User: What surface does this minibinder cover on its target, a DUF1837 domain-containing protein from Deinococcus?

Target, possibly a single domain of the protein: MSTRSERLIERVCGPRHPLAPSLHHWGLTSGAFLAFVESNESKFRRKVRQAGDPAAQLDLLAEWAVARHFLADRRFTVQYEPRRAEGGRSADLGVTFKTHTPLQVEVTRLRAGGSALDIKLARVLSDKVGQLAPGSANLLVVSLPPDDGPLEGAADTLLAAAFKVLNNAAASPLPPEAGRDFQRGRPRLGAVWLVSDPAELRDLHLWVNAQAKHPLPAEVLRFLHP

Starting binder: MGDYYVSREVKSKEEYFEISEAFYEAIRKAKSSKLFYVSFRLLYNKKKKTYHIVVKLPSNASEEEMSEIVREVEKKLGIKLKKIKPSEVEELKE

The two are predicted to dock like this:
Amino acid sequence: MSTRSERLIERVCGPRHPLAPSLHHWGLTSGAFLAFVESNESKFRRKVRQAGDPAAQLDLLAEWAVARHFLADRRFTVQYEPRRAEGGRSADLGVTFKTHTPLQVEVTRLRAGGSALDIKLARVLSDKVGQLAPGSANLLVVSLPPDDGPLEGAADTLLAAAFKVLNNAAASPLPPEAGRDFQRGRPRLGAVWLVSDPAELRDLHLWVNAQAKHPLPAEVLRFLHP
Amino acid sequence: MGDYYVSREVKSKEEYFEISEAFYEAIRKAKSSKLFYVSFRLLYNKKKKTYHIVVKLPSNASEEEMSEIVREVEKKLGIKLKKIKPSEVEELKE
């Protein structure tokens, strides 16, 4: 039996592609996500084609999981890589809360192995804050690599350690300017949402920058960390 | 020198959000770059069957700055927040 979801998956990636099961499942369980894929079919197809290895595919899955999460709540509309008026790099997602409050969402997945997680997270923070839109509320979603069962508070501790690294970047493996770059960009960062499973988006921790120039609305914060 | 923690029993998710939002407001008004990190946890104590908000304030801020923020929140909401040690945070998870 061919469904609307199955036909869309065939057009986006084909039924045997590693990402097809996730797209199919989400299309069957979320009409809003299915419509989002349909509205962005050519973009989905391009991104799938460009994601040539399993790590790139997981990065893409994390982006889609975040989009699906917002789309599950009717107060949000979601744009995939919205075009900026001046051109240049788009956020991964543009999200509008209640038709009037825009926020931009960046999604980054930390990969296992190599450097310690606090160093990796500090590097992501310093790199990403310079890319955030200065006139918008910005959410950074960081998907942490799986572990054997994170202790309660482990994500909070990891983020605190990353901030300590940035506060003392000259004594760290980071580029020497990373601490200054982070402090310069920090007013753009509204919140950091740490999640674990790219497909499931298990909520681990939400840090809110009380000093952000454009803070996220309280209702959005409650939605992310109920 | 360590992390500064405060805690309070909360009777609802609404109390948790009222407290966390009051902290965000107090920190925004303070304009100290040392106060950019604060985090919140909602913990359930199984033995007492009670919920608690735990607030972690940054270790790089002075104790004076941190206690000023706490007092401002206490005054705004008409509540008391108890300073606790990291080991007491673990005890709340019983």
């Amino acid at each position: 039996m061919s469904t609307r979801s199955e036909r869309l998956i065939e057009r986006v990636c084909g039924p045997r592609h590693p990402l097809a099961p996730s797209l199919h499942h989400w299309g069957l369980t979320s009409g809003a996500f299915l419509a989002f894929v349909e509205s962005n079919e050519s973009k989905f197809r391009r991104k799938v084609r460009q994601a040539g290895d399993p790590a790139a595919q997981l990065d893409l899955l994390a982006e889609w999981a975040v989009a699906r999460h917002f789309l599950a709540d009717r107060r949000f509309t979601v744009q995939y890589e919205p075009r900026r008026a001046e051109g240049g790099r788009s956020a991964d997602l543009g999200v509008t809360f209640k038709t009037h409050t825009p926020l931009q969402v960046e999604v980054t997945r930390l990969r296992a192995g190599g450097s310690a997680l606090d160093i990796k997270l500090a590097r992501v923070l310093s790199d990403k804050v310079g890319q955030l839109a200065p006139g918008s509320a910005n959410l950074l979603v960081v998907s942490l690599p799986p572990d054997d069962g994170p202790l309660e508070g482990a994500a909070d501790t990891l983020l605190a350690a990353a901030f300590k690294v940035l506060n003392n970047a000259a004594a760290s493996p980071l580029p020497p300017e990373a601490g200054r770059d982070f402090q310069r960009g920090r007013p753009r960062l509204g919140a950091v949402w740490l999640v674990s499973d790219p497909a499931e988006l298990r909520d681990l921790h939400l840090w809110v920058n009380a000093q952000a120039k454009h803070p996220l609305p309280a209702e959005v914060l409650r939605f992310l960390h109920p | 020198m360590g992390d500064y923690y405060v805690s309070r029993e909360v009777k609802s998710k609404e109390e948790y959000f009222e407290i966390s939002e009051a902290f965000y407001e107090a920190i925004r008004k303070a304009k100290s770059s040392k106060l950019f990190y604060v985090s919140f946890r909602l913990l359930y104590n199984k033995k007492k069957k009670t919920y608690h908000i735990v607030v972690k304030l940054p270790s790089n801020a002075s104790e004076e700055e941190m206690s000023e923020i706490v007092r401002e929140v206490e005054k705004k909401l008409g509540i008391k927040l108890k300073k606790i040690k990291p080991s007491e945070v673990e005890e709340l998870k019983e």

Advisor: It covers a helical face bearing Asp156, Phe163, Asn167 and Arg186, a strand and loop running from Trp207 to Gln211, and the end of the chain around Arg222 and Pro226. The binder's short second helix meets the helical face, while its first helix reaches from the loop to the chain's end. All structures and outcomes here are computed predictions, and none is measured.

User: With the starting binder as the baseline, what does F36G do?

Advisor: Predicted affinity falls sharply. Phe36, in the binder's second helix, rests against the target's Phe163, Asn167 and Arg186. Glycine removes the whole side chain, and the mutant has no reliable placement on the target, suggesting that the ring is an anchor.

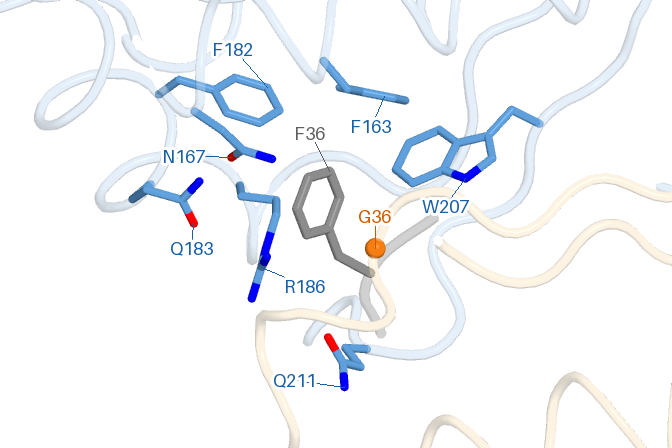
F36G overlaid on the baseline pose, with the old side chain gray, the new residue orange and target residues, including Phe163, Asn167 and Arg186, blue. These views use one predicted model apiece and draw its polar contacts as dashes; the text follows the consensus of the predictions, so the two can differ.

User: And F36A/F40V/L43V?

Advisor: This is predicted to be very harmful, leaving the binding mode uncertain. In the binder's second strand, Phe40 only grazes target His205 and Leu43 has no lasting contact. Losing the Phe36 ring is the likeliest cause, though the valines may contribute.

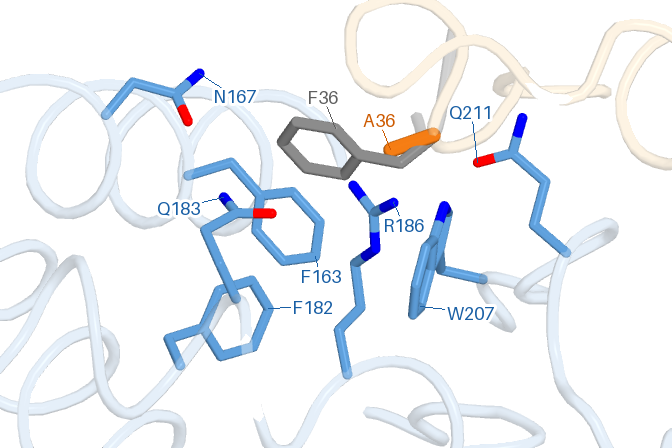
F36A overlaid on the baseline pose, near target Phe163, Asn167 and Arg186.

User: How does S32N fare?

Advisor: Predicted affinity falls steeply. Ser32, in a binder loop, hydrogen-bonds through its backbone to target Gln211, whereas the mutant cannot be placed with confidence. Asparagine has the same backbone atoms, so perhaps its larger side chain disturbs the loop.

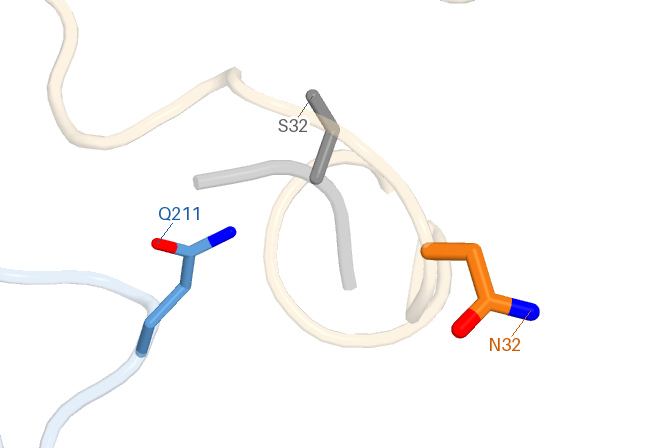
S32N overlaid on the baseline pose, beside target Gln211.

User: What about F36D?

Advisor: It is predicted to be severely harmful, and no dependable complex emerges. Aspartate could in principle pair with target Arg186, but a short, charged group is probably a poor substitute for a ring against Phe163.

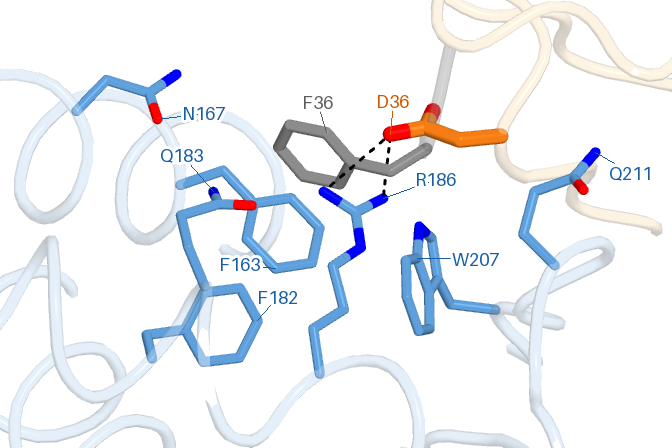
F36D among target Phe163, Asn167 and Arg186.

User: What happens with I27Q?

Advisor: Predicted affinity falls a long way. Ile27, in the binder's first helix, lies against target Ala210 and Gln211. With glutamine the pose is unresolved, possibly because this loop needs a compact, nonpolar partner.

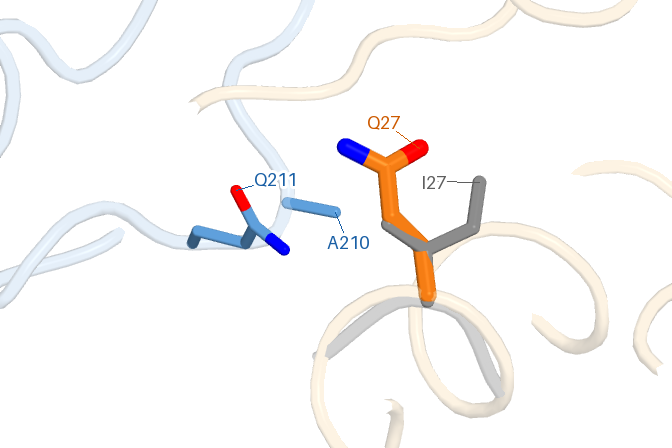
I27Q overlaid on the baseline pose, by target Ala210 and Gln211.

User: And K56R?

Advisor: Predicted affinity rises sharply. Lys56, in the binder's third strand, forms a salt bridge with target Asp156. Arginine keeps it and adds a hydrogen bond to Thr157, plausibly because its broad guanidinium group can reach both neighbours. Binder Phe36 also trades contact with target Asn167 for Phe182. This mutant becomes the baseline.

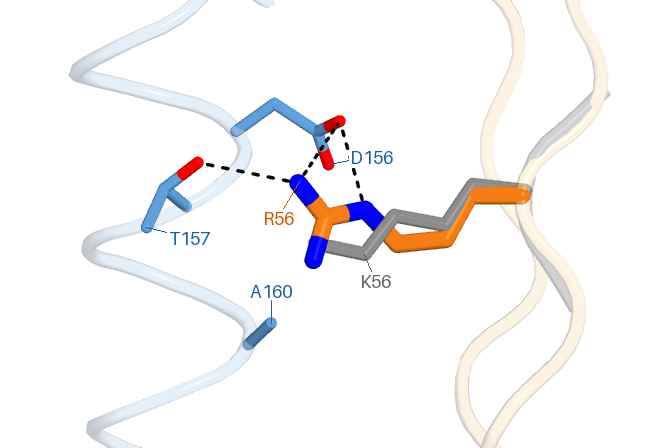
K56R with target Asp156, Thr157 and Ala160.

User: What does K31Y do on that background?

Advisor: It is predicted to be very harmful. Lys31, in a binder loop, merely brushes target Gln211, yet the tyrosine mutant has no trustworthy pose. So faint a contact does not explain the loss.

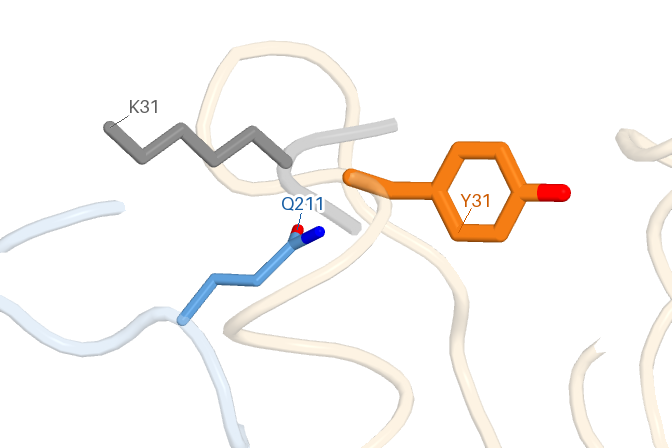
K31Y overlaid on the baseline pose, next to target Gln211.

User: How about I27W/Y37F/L42Y?

Advisor: Predicted affinity falls heavily, and the binder's placement becomes unclear. Tryptophan adds bulk where Ile27 meets target Ala210 and Gln211. Tyr37, in the binder's second helix, hydrogen-bonds to target Asp156 and His205 while nestling against Leu159, Ala160, Phe163 and Trp207, and phenylalanine lacks its hydroxyl. Leu42, in the second strand, hardly reaches target Glu152. No single mutation can be blamed.

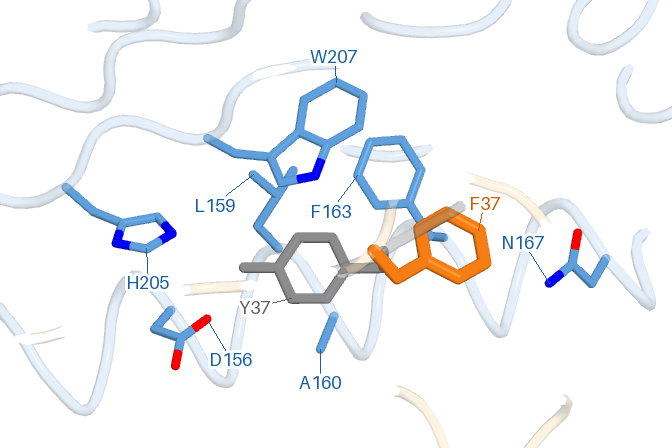
Y37F overlaid on the baseline pose, near target Asp156, Phe163, His205 and Trp207.

User: And F17T?

Advisor: The mutation is predicted to be strongly harmful. Phe17, in the binder's first helix, leans on target Arg222 and Pro226, and without it no convincing complex forms in the prediction. Threonine covers less surface and suits helices less well, and either could matter.

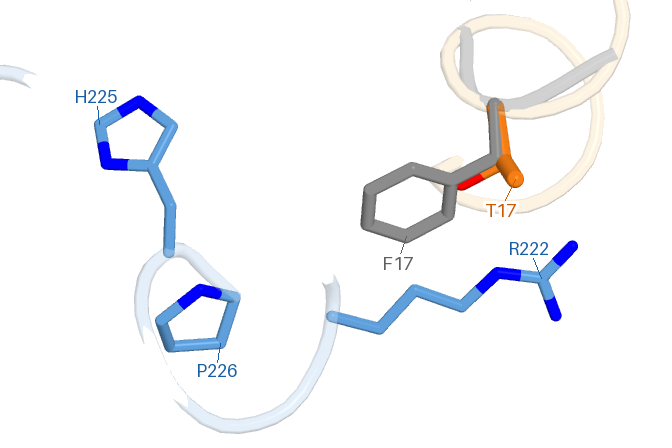
F17T overlaid on the baseline pose, by target Arg222, His225 and Pro226.

User: What comes of E21W?

Advisor: It is predicted to be harmless, but brings no gain and is not kept. Glu21, in the binder's first helix, makes a salt bridge with target Arg222, while tryptophan lies against Ala218 and Leu221 instead. The nonpolar contact may offset the lost charge pair.

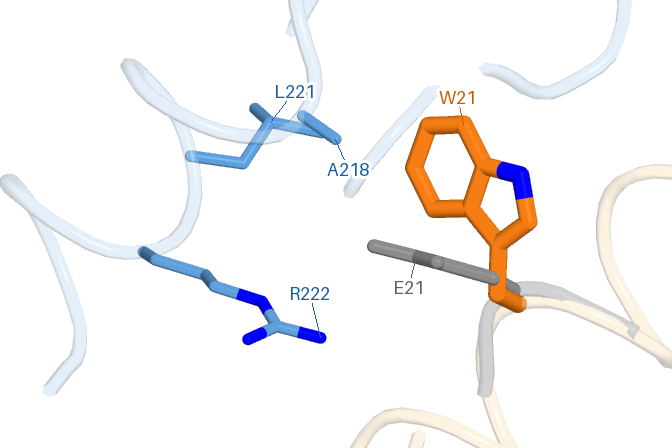
E21W with target Ala218, Leu221 and Arg222.

User: What about F40L?

Advisor: Predicted affinity rises. In the binder's second strand, Phe40 skims target His205, and leucine skims both His205 and Leu206. Elsewhere, binder Tyr16 and Phe17 gain contact with target His225, and binder Phe36 with Asn209, while binder Arg41 leaves target Gly153. The smaller side chain may let the binder settle differently. F40L joins K56R in the baseline.

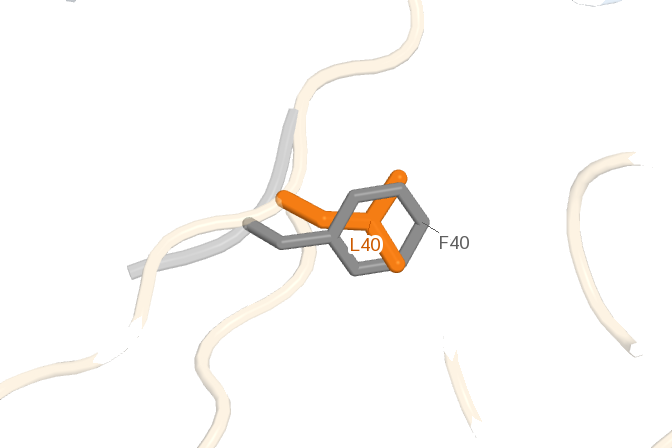
F40L, with no target residue close enough to be drawn.

User: And Y37F by itself?

Advisor: Predicted affinity holds about level. In this baseline, binder Tyr37 rests on target Phe163 without its earlier hydrogen bonds. Phenylalanine keeps that contact and adds Asn167, though binder Ser39 loses its hydrogen bond to target Asp156. The hydroxyl seems dispensable in this setting, but the baseline retains tyrosine.

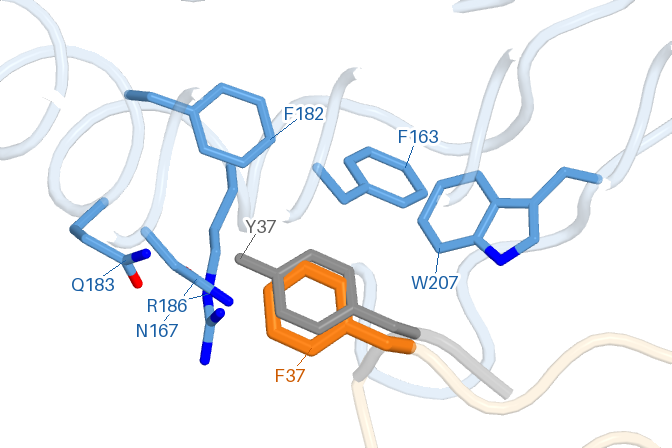
Y37F near target Phe163, Asn167 and Trp207.

User: What does N60E do?

Advisor: It is predicted to be harmless, with no clear benefit, so the baseline stands. Asn60, in a binder loop, has no stable partner, whereas glutamate hydrogen-bonds to target Asn167. Binder Tyr37 also engages Asn167 and binder Asp3 pairs with target Lys164, but the bond from binder Ser39 to Asp156 disappears. These changes may cancel.

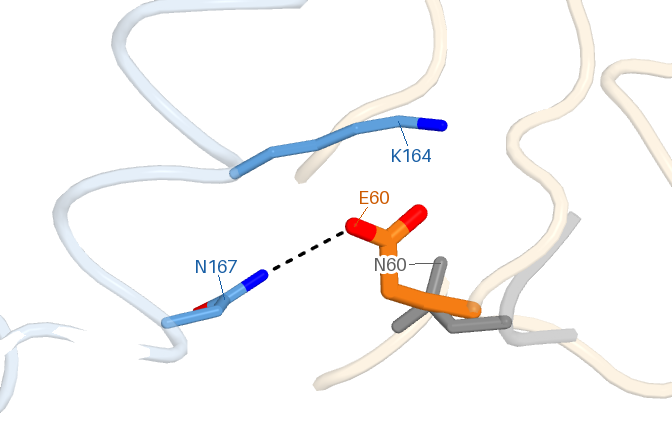
N60E beside target Lys164 and Asn167.

User: How does Y37W fare?

Advisor: Predicted affinity falls sharply. Where tyrosine touches target Phe163, tryptophan also reaches Ala160 and Trp207. However, in the binder's first helix, Lys13 loses its hydrogen bond to the backbone of target Pro226, and Tyr16 and Phe17 part from target His225. The bigger ring may gain local contact by levering a distant part of the interface away.

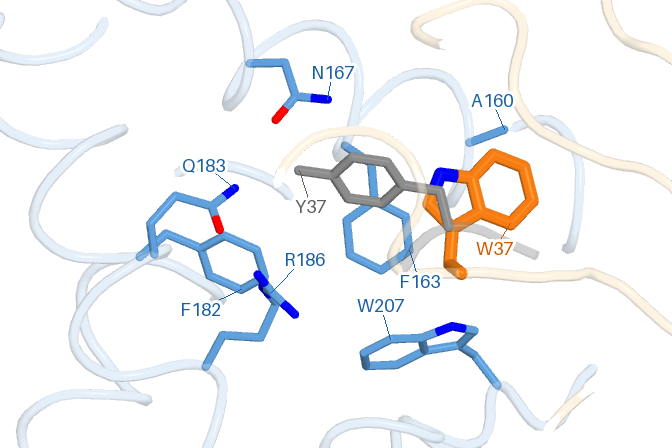
Y37W among target Ala160, Phe163 and Trp207.

User: And K93N?

Advisor: Predicted affinity is essentially unchanged, and the mutation is not carried forward. Either side chain, in the binder's fourth helix, only grazes target Gly153. Binder Tyr37 gains a hydrogen bond to target Asn167 while binder Arg41 loses a salt bridge to Asp156, perhaps an even trade.

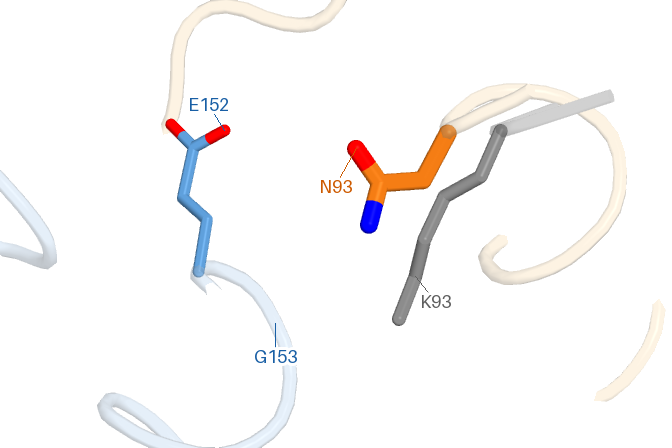
K93N near target Glu152 and Gly153.

User: What about S33P/N60E/K93E?

Advisor: The combination is predicted to be helpful and becomes the baseline. Ser33, at the start of the binder's second helix, scarcely meets target Arg186, whereas proline makes a backbone hydrogen bond to it. Binder Glu60 now lightly touches target Lys164 and Asn167, and Glu93, like the lysine, just reaches Gly153. Binder Tyr37 gains hydrogen bonds to Asn167 and Arg186. Proline may steady the helix, but its effect is not isolated, so the credit belongs to the set.

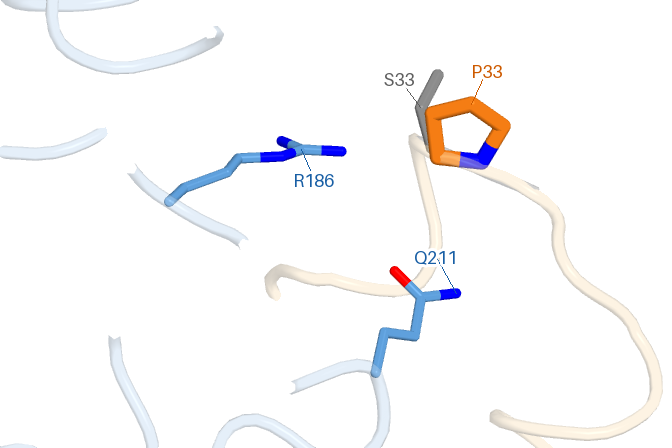
S33P with target Arg186 and Gln211.

User: And L35Q?

Advisor: Predicted affinity falls steeply, and the mutant lacks a well-defined pose. Leu35, in the binder's second helix, has only glancing contact with target Gln211, which explains little. It may instead support the binder's own fold.

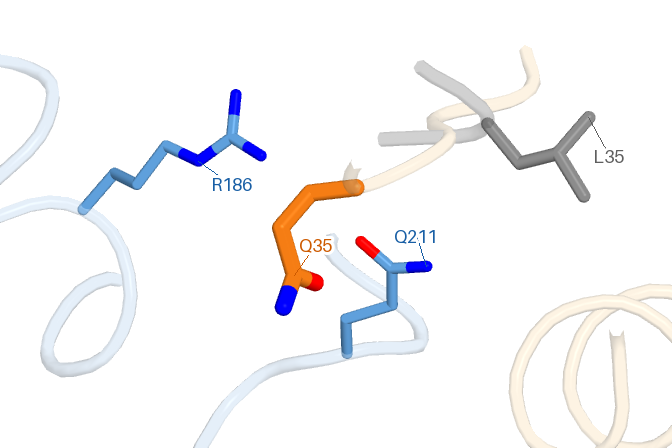
L35Q overlaid on the baseline pose, near target Arg186 and Gln211.

User: Which design is best overall?

Advisor: The one carrying S33P/F40L/K56R/N60E/K93E, which has a confidently modelled interface and a predicted affinity far above that of the starting binder.

Final binder: MGDYYVSREVKSKEEYFEISEAFYEAIRKAKSPKLFYVSLRLLYNKKKKTYHIVVRLPSEASEEEMSEIVREVEKKLGIKLKKIKPSEVEELEE

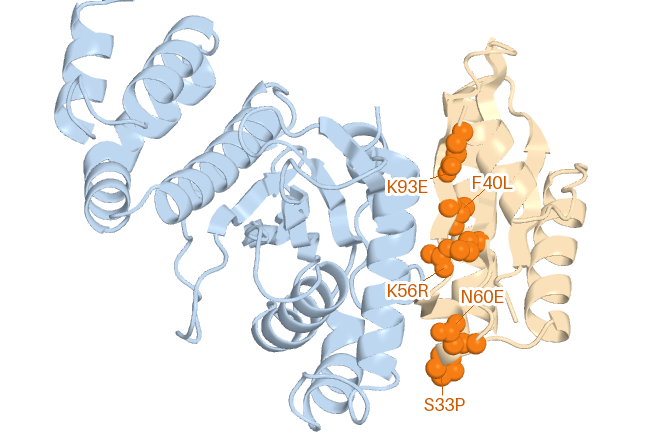
The final complex, with the target pale blue, the binder pale orange and the side chains that differ from the start as orange spheres.

User: So what does this target want from a binder?

Advisor: The predictions favor aromatic rings against target Phe163: phenylalanine at binder position 36, and tyrosine or phenylalanine at 37. Target Asp156 takes polar partners, with binder Ser39 supplying a hydrogen bond and arginine preferred to lysine at 56. Along the binder's first helix, they favor keeping Phe17 against target Arg222 and His225, and nonpolar Ile27 against Ala210 and Gln211, while position 21 accepts glutamate or tryptophan. At the margins, leucine is favored at 40, as are Pro33, Glu60 and Glu93 together.

They argue against tiny or acidic residues at 36, tryptophan at 37, threonine at 17 and glutamine at 27. Even positions with only light or backbone contact deserve care, since tyrosine at 31, asparagine at 32 and glutamine at 35 each carry a large predicted cost.